# Refining a nanobody against RusA

The target is the crossover junction endodeoxyribonuclease RusA from Pseudoalteromonas, a member of a family that cuts four-way DNA junctions. The site centres on a helical stretch from Asp36 to Glu51, where the aromatic Phe46 and Trp47 lie among charged residues. Lys53, His55, Lys57 and the segment from Lys91 to Gly93 complete it.

Target sequence: MINLTLPYPPTVNHYWKSTVKRVAGNKGRVITRVSDEGKAFAEQVFWLVREQKAHKKLKADLKLVIHIYVPDRRRRDIDNLSKSLFDAMQKAGVYEDDTQIKDYRMIHSGIVKGGKVTLSIEEI

Starting nanobody: EVQLVESGGGLVEAGGSLRLSCVASGLTISRSAMAWFRQVPGQEREFVSHIARFGGITYYADSVKGRFTISRDNAKNAMYLQMNELKPDDTAVYYCAAAEIDDGEYDADGDDIFWGQGTQVTVSS

Predicted complex (target, then binder):
């Protein structure tokens, strides 16, 4: 079993940055890209996985329990955090491929200043 | 050839301060994931701090939070660790670490991490 504590992932609205570029006259075109905050989160996960001894490159099927601690009392959607979190952990080398995740739970677990997530990862 | 050269270590009294430097050649720190680690003989390397490539975002291990400050100077290709309120428990060899990143992807293999040779920090009580 692997246990991790990671920073609160960027929400989809903070992970993607949308800008309007002028293309002709009074027309604009929406350009969407990964934000600097999104890239910085992935770097944090890379180092934290190593600090917490979770660089295991697991190959088995996995069960995850994920506790979400939101940063404040504002209304927040927790179901849009998983993609960033799973992709960042894959890139950091916790497991080889997120298709290994066969069972996971995301649990709203309270409020912590700055927010965080805690995960338990179990081979099945 | 990638080289990371740490400097600024030494002997200091408890409560004192030191500033570590890491100068890189053969890679560009503004395009690299940069971190400080430390190691006490007989123990594994311990994460200390990292600074993100973008946005100036920083992260610290709980044991050093509020006392240490990581920074960088992209023009000098250098990273720094300002260490204040030093404690005997901070005694270690401090290492600069870098991972080169293709935008949006890491190779998570430890072979892709470059390490400096380290600088000794000794905090006397």
């Amino acid at each position: 079993m692997i246990n991790l504590t990671l920073p609160y992932p960027p929400t989809v609205n903070h992970y993607w940055k949308s800008t309007v570029k002028r293309v002709a006259g009074n027309k604009g075109r929406v350009i969407t890209r990964v934000s600097d905050e999104g890239k910085a989160f992935a770097e944090q996960v890379f180092w934290l996985v190593r600090e917490q001894k979770a660089h295991k490159k697991l190959k088995a099927d996995l069960k995850l329990v994920i506790h979400i601690y939101v940063p404040d009392r504002r209304r927040r959607d927790i179901d849009n955090l998983s993609k960033s979190l799973f992709d960042a952990m894959q890139k950091a080398g916790v497991y080889e491929d997120d298709t290994q995740i066969k069972d996971y739970r995301m649990i709203h677990s309270g409020i912590v200043k700055g927010g965080k997530v805690t995960l338990s990862i179990e081979e099945i | 050839e990638v080289q990371l050269v740490e400097s600024g270590g030494g002997l200091v009294e408890a409560g004192g301060s030191l500033r570590l430097s890491c100068v890189a050649s053969g890679l560009t720190i503004s395009r690299s994931a940069m971190a400080w680690f430390r190691q006490v003989p007989g123990q594994e390397r311990e994460f200390v701090s990292h600074i993100a490539r973008f946005g100036g975002i920083t992260y610290y291990a709980d044991s050093v939070k509020g006392r240490f400050t990581i920074s960088r100077d992209n023009a000098k290709n250098a990273m720094y660790l300002q260490m204040n309120e030093l404690k005997p428990d901070d005694t270690a060899v401090y290492y600069c670490a870098a991972a080169e990143i293709d935008d949006g992807e890491y190779d998570a293999d430890g072979d892709d991490i470059f390490w400096g040779q380290g600088t000794q920090v000794t905090v006397s009580s």

Numbering runs sequentially along each chain, without an antibody scheme. Each round edits the nanobody's current lead, initially the starting design. All structures and effects on binding are computed estimates, untested by experiment.

## Round 1

The edits are Gly55 to Ile in CDR2 and Ala108 to Leu in CDR3. Gly55 has no steady contact, while the backbone of Ala108 hydrogen-bonds to target His55.

Computed binding is essentially unchanged, and the lead stays. Ile55 finds no partner. Leu108 rests on target Phe46, but its backbone now bonds to target Arg50, so it may simply trade one interaction for another.

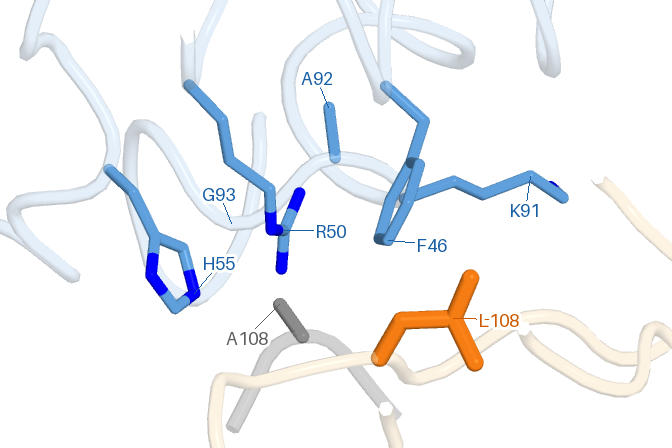
Ala108 to Leu near target Phe46, Arg50 and His55, with the old side chain gray, the new one orange and target residues blue. Dashes in these pictures mark polar contacts in a single prediction; a bond that most other predictions lack is treated as absent in the text.

## Round 2

Two CDR3 residues change: Gly104 to Asn and Ile113 to Val. Gly104 grazes target Lys91, and Ile113 lies against target Phe46 and Trp47.

The modelled interface holds level, leaving the lead in place. Asn104 makes no lasting contact. Val113 still reaches both rings, suggesting that a slightly shorter branched hydrocarbon serves here.

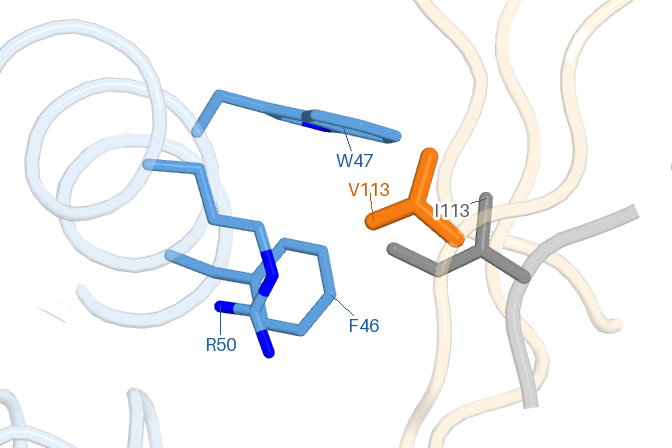
Ile113 to Val beside target Phe46, Trp47 and Arg50.

## Round 3

Ala35 to Met in CDR1 accompanies Tyr59 to His in CDR2. Ala35 sits against target Trp47, and Tyr59 against target Gln44.

The variant is expected to be a weaker binder and is dropped. No reliable binding arrangement emerges, so its contacts are unknown. Methionine may crowd the indole where a methyl group fits, although the smaller ring at 59 could also contribute.

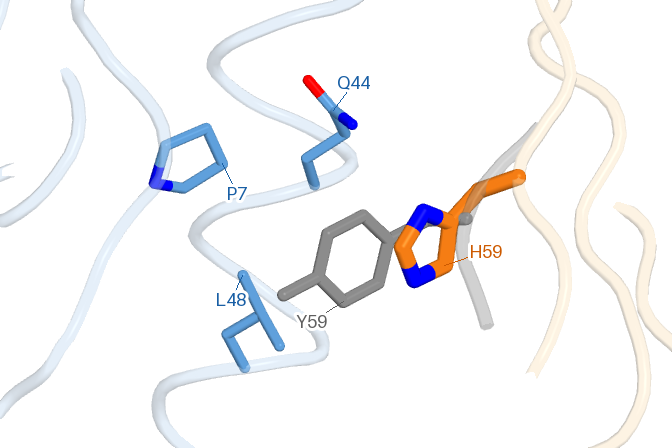
Tyr59 to His near target Gln44 and Leu48.

## Round 4

This round combines Ala108 to Val with Ile113 to Ala. The first residue bonds through its backbone to target His55, and the second covers target Phe46 and Trp47.

A predicted loss follows, and neither edit is kept. The variant's position on the target is uncertain. Alanine at 113 plausibly gives up hydrophobic coverage that valine preserves, while branching close to the backbone at 108 might also disturb the loop.

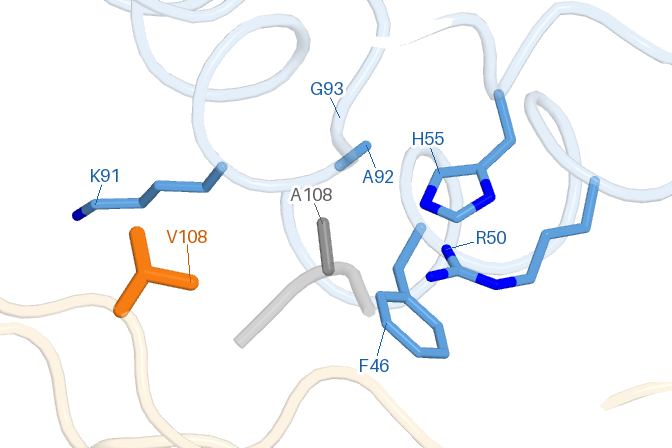
Ala108 to Val, overlaid on the earlier pose, near target Phe46, Arg50 and His55.

## Round 5

The edits are Ile51 to Tyr in CDR2 and Tyr106 to Lys in CDR3. Ile51 only brushes target Glu43, whereas Tyr106 contacts target Glu43, Phe46 and Lys91.

Computed binding goes down, so the lead stands. The model settles on no clear pose. Lysine removes a broad ring and could bring positive charge near target Lys91, though a bulky tyrosine at 51 might equally distort CDR2.

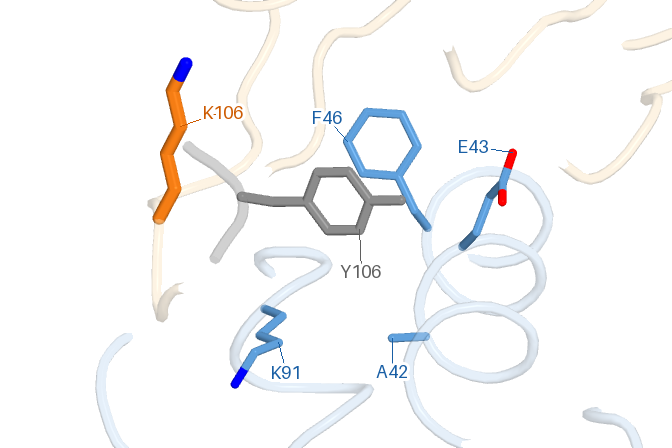
Tyr106 to Lys among target Ala42, Glu43, Phe46 and Lys91.

## Round 6

Ala35 to Asn is paired with Ala99 to Gly in CDR3. These alanines touch target Trp47 and Phe46, respectively.

The modelled interface deteriorates, and the pair is discarded. Without a dependable pose, the explanation rests on chemistry: asparagine puts a polar amide against an aromatic face, and glycine removes a methyl contact while loosening the backbone.

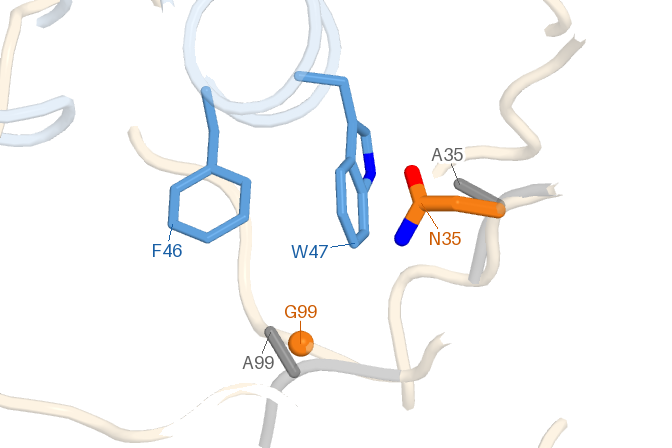
Ala35 to Asn and Ala99 to Gly, overlaid on the earlier pose, beside target Phe46 and Trp47.

## Round 7

Ala35 to Met now comes with Thr58 to Ser in CDR2. Ala35 contacts target Trp47, while Thr58 has no regular partner.

The result is a predicted loss with no trustworthy pose, and the lead is retained. Since the edit at 58 is conservative, suspicion falls on Met35. Both methionine and asparagine accompany losses here, consistent with little spare room against target Trp47.

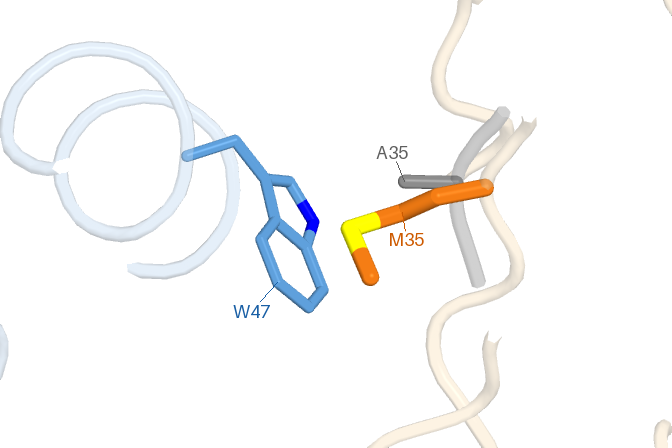
Ala35 to Met beside target Trp47.

## Round 8

Neighbours in CDR2 change together: Ile57 to Thr and Thr58 to Trp. Ile57 leans on target Ala40, and Thr58 makes no steady contact.

Predicted binding stays about the same, as does the lead. Thr57 only skims target Ala40, and Trp58 just reaches target Gln44. These positions may be peripheral, or small opposing effects may cancel.

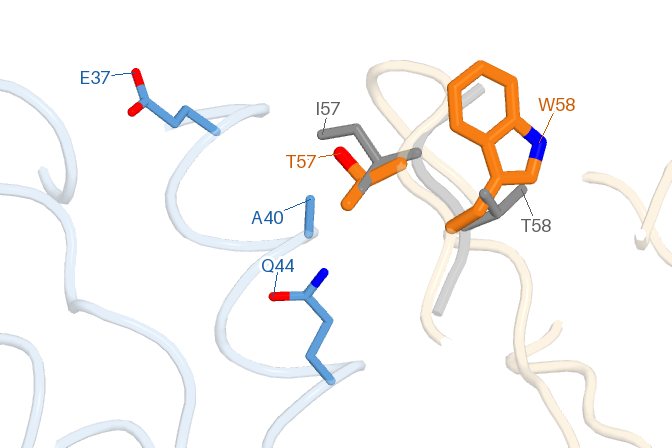
Ile57 to Thr and Thr58 to Trp near target Glu37, Ala40 and Gln44.

## Round 9

Ala108 to Leu is combined with Gly110 to Val in CDR3. Ala108 has its backbone bond to target His55, and Gly110 has no lasting contact.

Computed binding goes up, and this variant becomes the current lead. Leu108 nestles against target Ala42, Glu43 and Phe46, with a backbone-to-backbone hydrogen bond to target Lys91. Val110 also covers Phe46, and its backbone bonds to target Arg50.

Elsewhere, binder His50 gains hydrogen bonds to target Glu43 and Gln44, while binder Arg53 loses its salt bridge and binder Tyr106 leaves target Phe46. Leu108 brought no predicted gain in round 1, so the benefit probably comes from Val110 or from the pair enclosing Phe46 together.

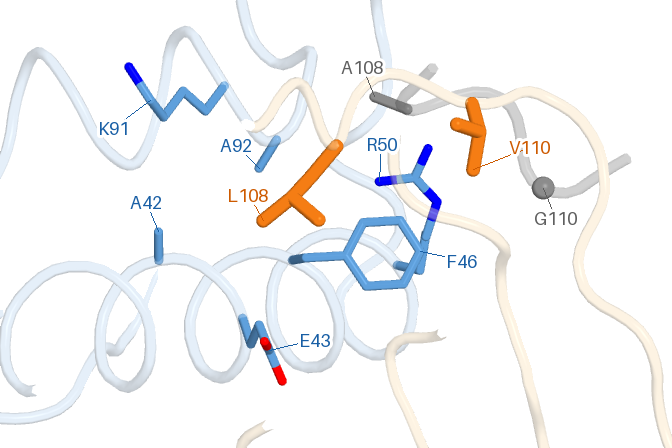
Ala108 to Leu and Gly110 to Val, with the old binder overlaid on the new pose, near target Ala42, Glu43, Phe46, Arg50 and Lys91.

## Round 10

The edits are Gly55 to Ile and Ala99 to Pro. Gly55 still lacks a partner, and Ala99 touches target Phe46.

The variant is expected to be a stronger binder and takes over as the current lead. Ile55 meets target Asp36, and Pro99 spans target Phe46 and Trp47. Binder Arg53 recovers its salt bridge to target Glu43, although binder Phe54 loses its contacts. Proline suits aromatic faces and may stiffen CDR3, but its share cannot be separated from that of Ile55.

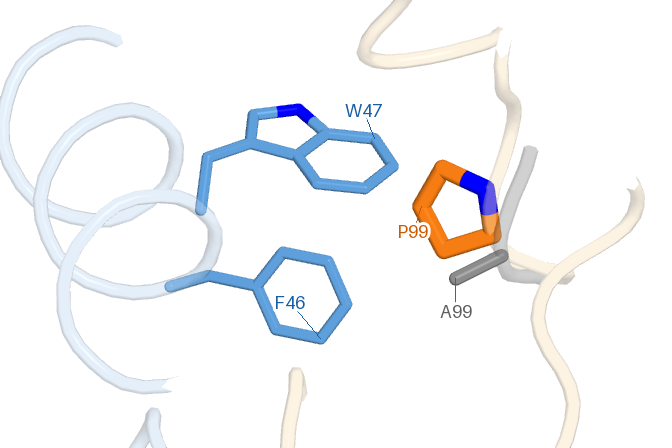
Ala99 to Pro beside target Phe46 and Trp47.

## Round 11

Ile57 to Leu accompanies Tyr106 to Arg. Ile57 contacts target Ala40. Tyr106 now lies among target Val34, Lys39, Ala42 and Lys91, hydrogen-bonding to the backbone of Lys39.

The predicted loss is large, and the lead is unchanged. Leu57 keeps its contact, but Arg106 holds none steadily, and binder His50 loses its bond to target Gln44. A positive side chain probably suits the space between two target lysines poorly.

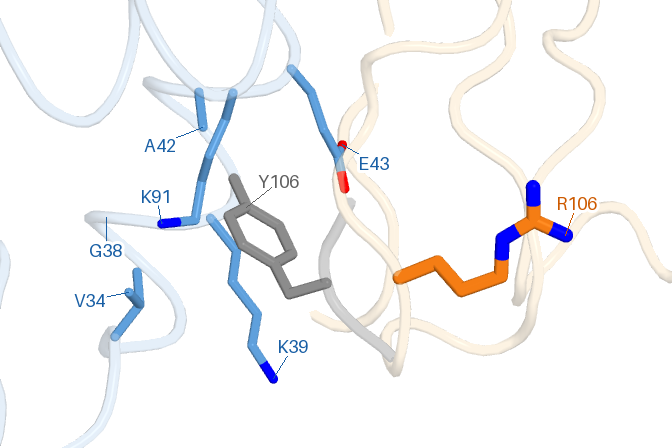
Tyr106 to Arg among target Val34, Lys39, Ala42 and Lys91.

## Round 12

The edits are Ile55 to Arg and, in CDR3, Asp109 to Gln. Ile55 touches target Asp36. Asp109 forms a salt bridge to target Lys57 and a hydrogen bond to target His55, pairs backbones with target Lys91 and rests on target Gly93.

Computed binding goes down sharply, and the variant is set aside. It has no reliable pose. Longer and uncharged, glutamine cannot reproduce the salt bridge, which is a plausible cause, although Arg55 may share responsibility.

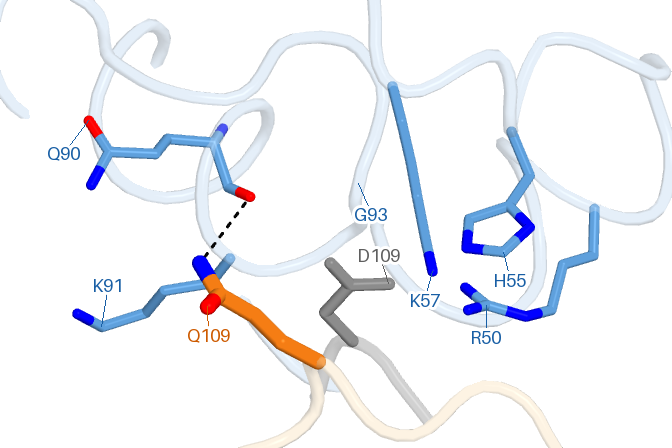
Asp109 to Gln near target His55, Lys57, Lys91 and Gly93.

## Round 13

Tyr106 to Ala is paired with Ile113 to Val. Tyr106 lies between target Lys39 and Lys91, and Ile113 covers target Phe46 and Trp47.

This variant is expected to be a much weaker binder and is not kept. Val113 retains both contacts, as in round 2, but Ala106 scarcely reaches target Lys39, and binder Leu108 loses target Ala42. Because alanine adds no charge, the losses at 106 probably reflect the missing tyrosine itself, beyond any repulsion.

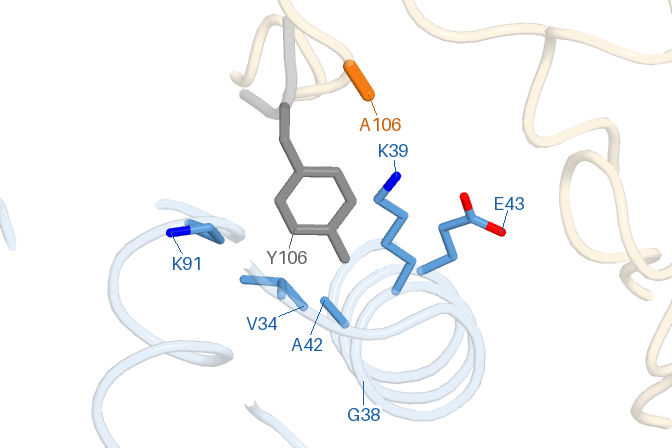
Tyr106 to Ala among target Val34, Lys39, Ala42 and Lys91.

## Round 14

Phe54 to Trp in CDR2 comes with Asp109 to Asn. Phe54 currently has no steady contact, while Asp109 engages target His55, Lys57, Lys91 and Gly93.

The modelled interface deteriorates markedly, so the lead remains. Trp54 reaches target Lys39, but Asn109 loses the whole network and merely grazes target Phe46. Asparagine nearly matches aspartate in shape, so this result, together with round 12, points to the negative charge.

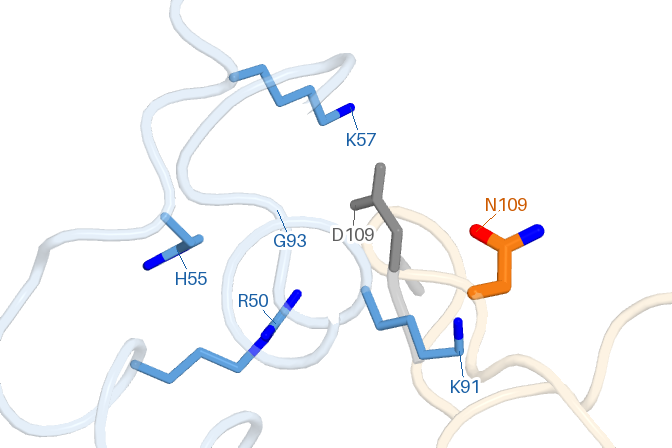
Asp109 to Asn near target His55, Lys57, Lys91 and Gly93.

## Round 15

The edits are Ala33 to Tyr in CDR1 and Gly56 to Asp in CDR2. Ala33 touches target Glu43 and bonds through its backbone to target Trp47. Gly56 has no stable contact.

The modelled interface improves, making this the current lead. Tyr33 keeps both interactions and adds target Phe46, while Asp56 finds no partner. Binder Phe54 regains target Lys39, and binder Leu108 packs against target Lys91. Extra aromatic coverage may help, but an indirect effect of Asp56 is also possible.

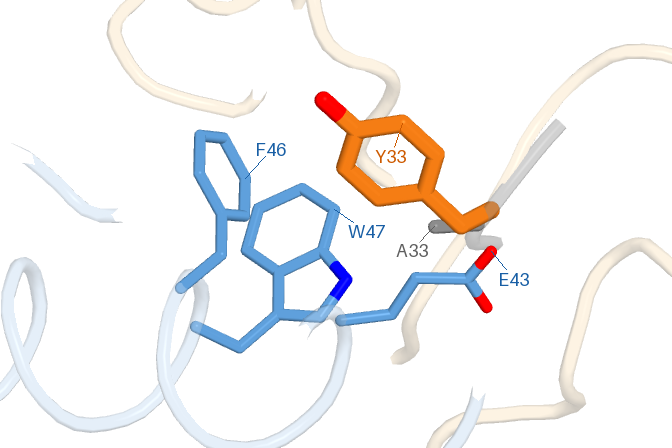
Ala33 to Tyr beside target Glu43, Phe46 and Trp47.

## Round 16

Arg53 to Phe in CDR2 joins Leu108 to Glu. Arg53 holds target Glu43 by a salt bridge and a backbone hydrogen bond. Leu108 contacts target Ala42, Glu43, Phe46 and Lys91, and its backbone bonds to target Arg50.

A large predicted loss leaves the lead in place, and the variant's pose is unresolved. Either edit could account for it: one removes a countercharge for target Glu43, and the other puts a like charge beside it, replacing hydrophobic packing.

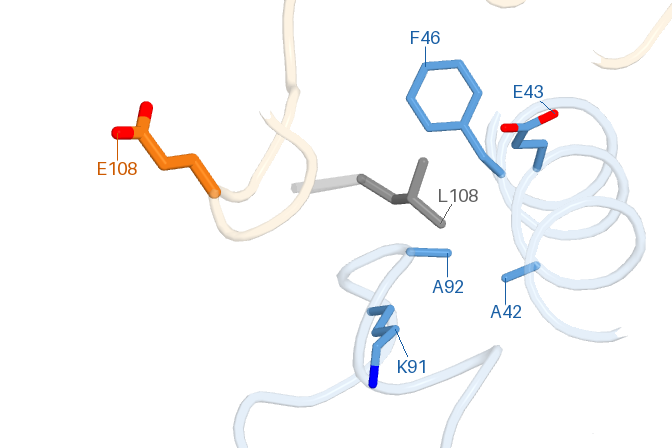
Leu108 to Glu, overlaid on the earlier pose, near target Ala42, Glu43, Phe46 and Lys91.

## Round 17

Tyr33 to Ala is combined with Phe54 to Lys. Tyr33 lies against target Glu43 and Phe46, and Phe54 against target Asp36 and Lys39.

Computed binding barely moves, and the lead is kept. Ala33 loses target Phe46 but preserves the backbone bond to target Trp47, and Lys54 has no steady partner. Neither ring appears essential, which cautions against crediting Tyr33 alone in round 15.

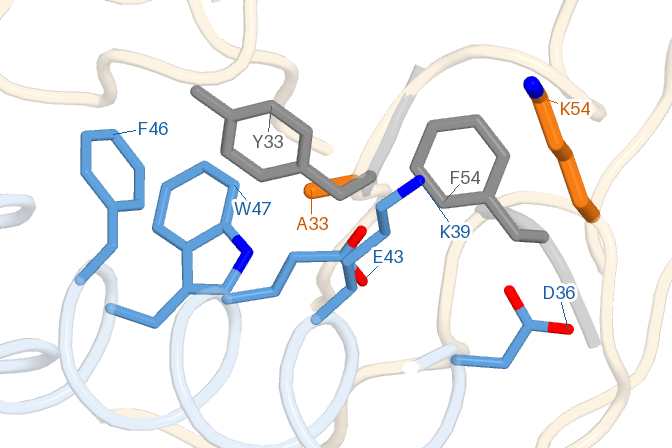
Tyr33 to Ala and Phe54 to Lys near target Asp36, Lys39, Glu43, Phe46 and Trp47.

## What the target favors

The best design comes from round 15 and carries Ala33 to Tyr, Gly55 to Ile, Gly56 to Asp, Ala99 to Pro, Ala108 to Leu and Gly110 to Val. It is expected to be a much stronger binder than the start, with moderate confidence in the modelled interface.

Final nanobody: EVQLVESGGGLVEAGGSLRLSCVASGLTISRSYMAWFRQVPGQEREFVSHIARFIDITYYADSVKGRFTISRDNAKNAMYLQMNELKPDDTAVYYCAAPEIDDGEYDLDVDDIFWGQGTQVTVSS

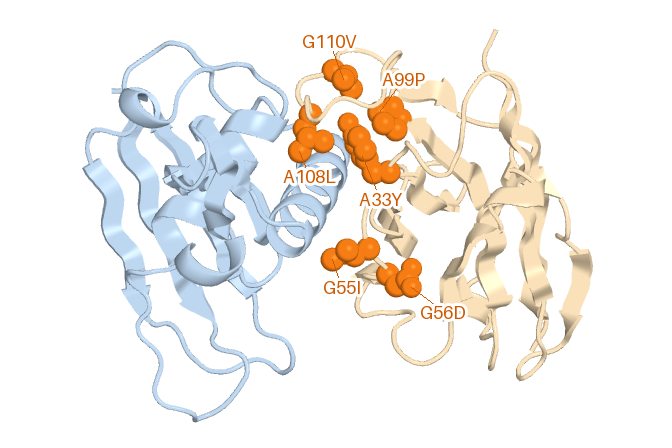
The final complex, with the target pale blue, the binder pale orange and side chains that differ from the start as orange spheres.

The predictions favor close hydrophobic coverage of target Phe46 and Trp47, supplied by binder Pro99, Leu108, Val110 and isoleucine or valine at 113. Small Ala35 and the framework rings of binder Phe37 and Phe47 complete the packing around target Trp47.

Around this core, they favor binder Tyr106 between target Lys39 and Lys91, and a negatively charged binder Asp109 facing target His55 and Lys57. Binder His50 and Arg53 provide polar partners for target Glu43. Binder positions 33, 54, 57 and 58 appear more tolerant.

Since every edit was tested in a pair, the cautions are inferences. The predictions argue against enlarging binder Ala35, replacing Tyr106 with a small or positive residue, neutralizing Asp109, trimming position 113 to alanine, or exchanging the Arg53 salt bridge and Leu108 packing for a ring and an acid.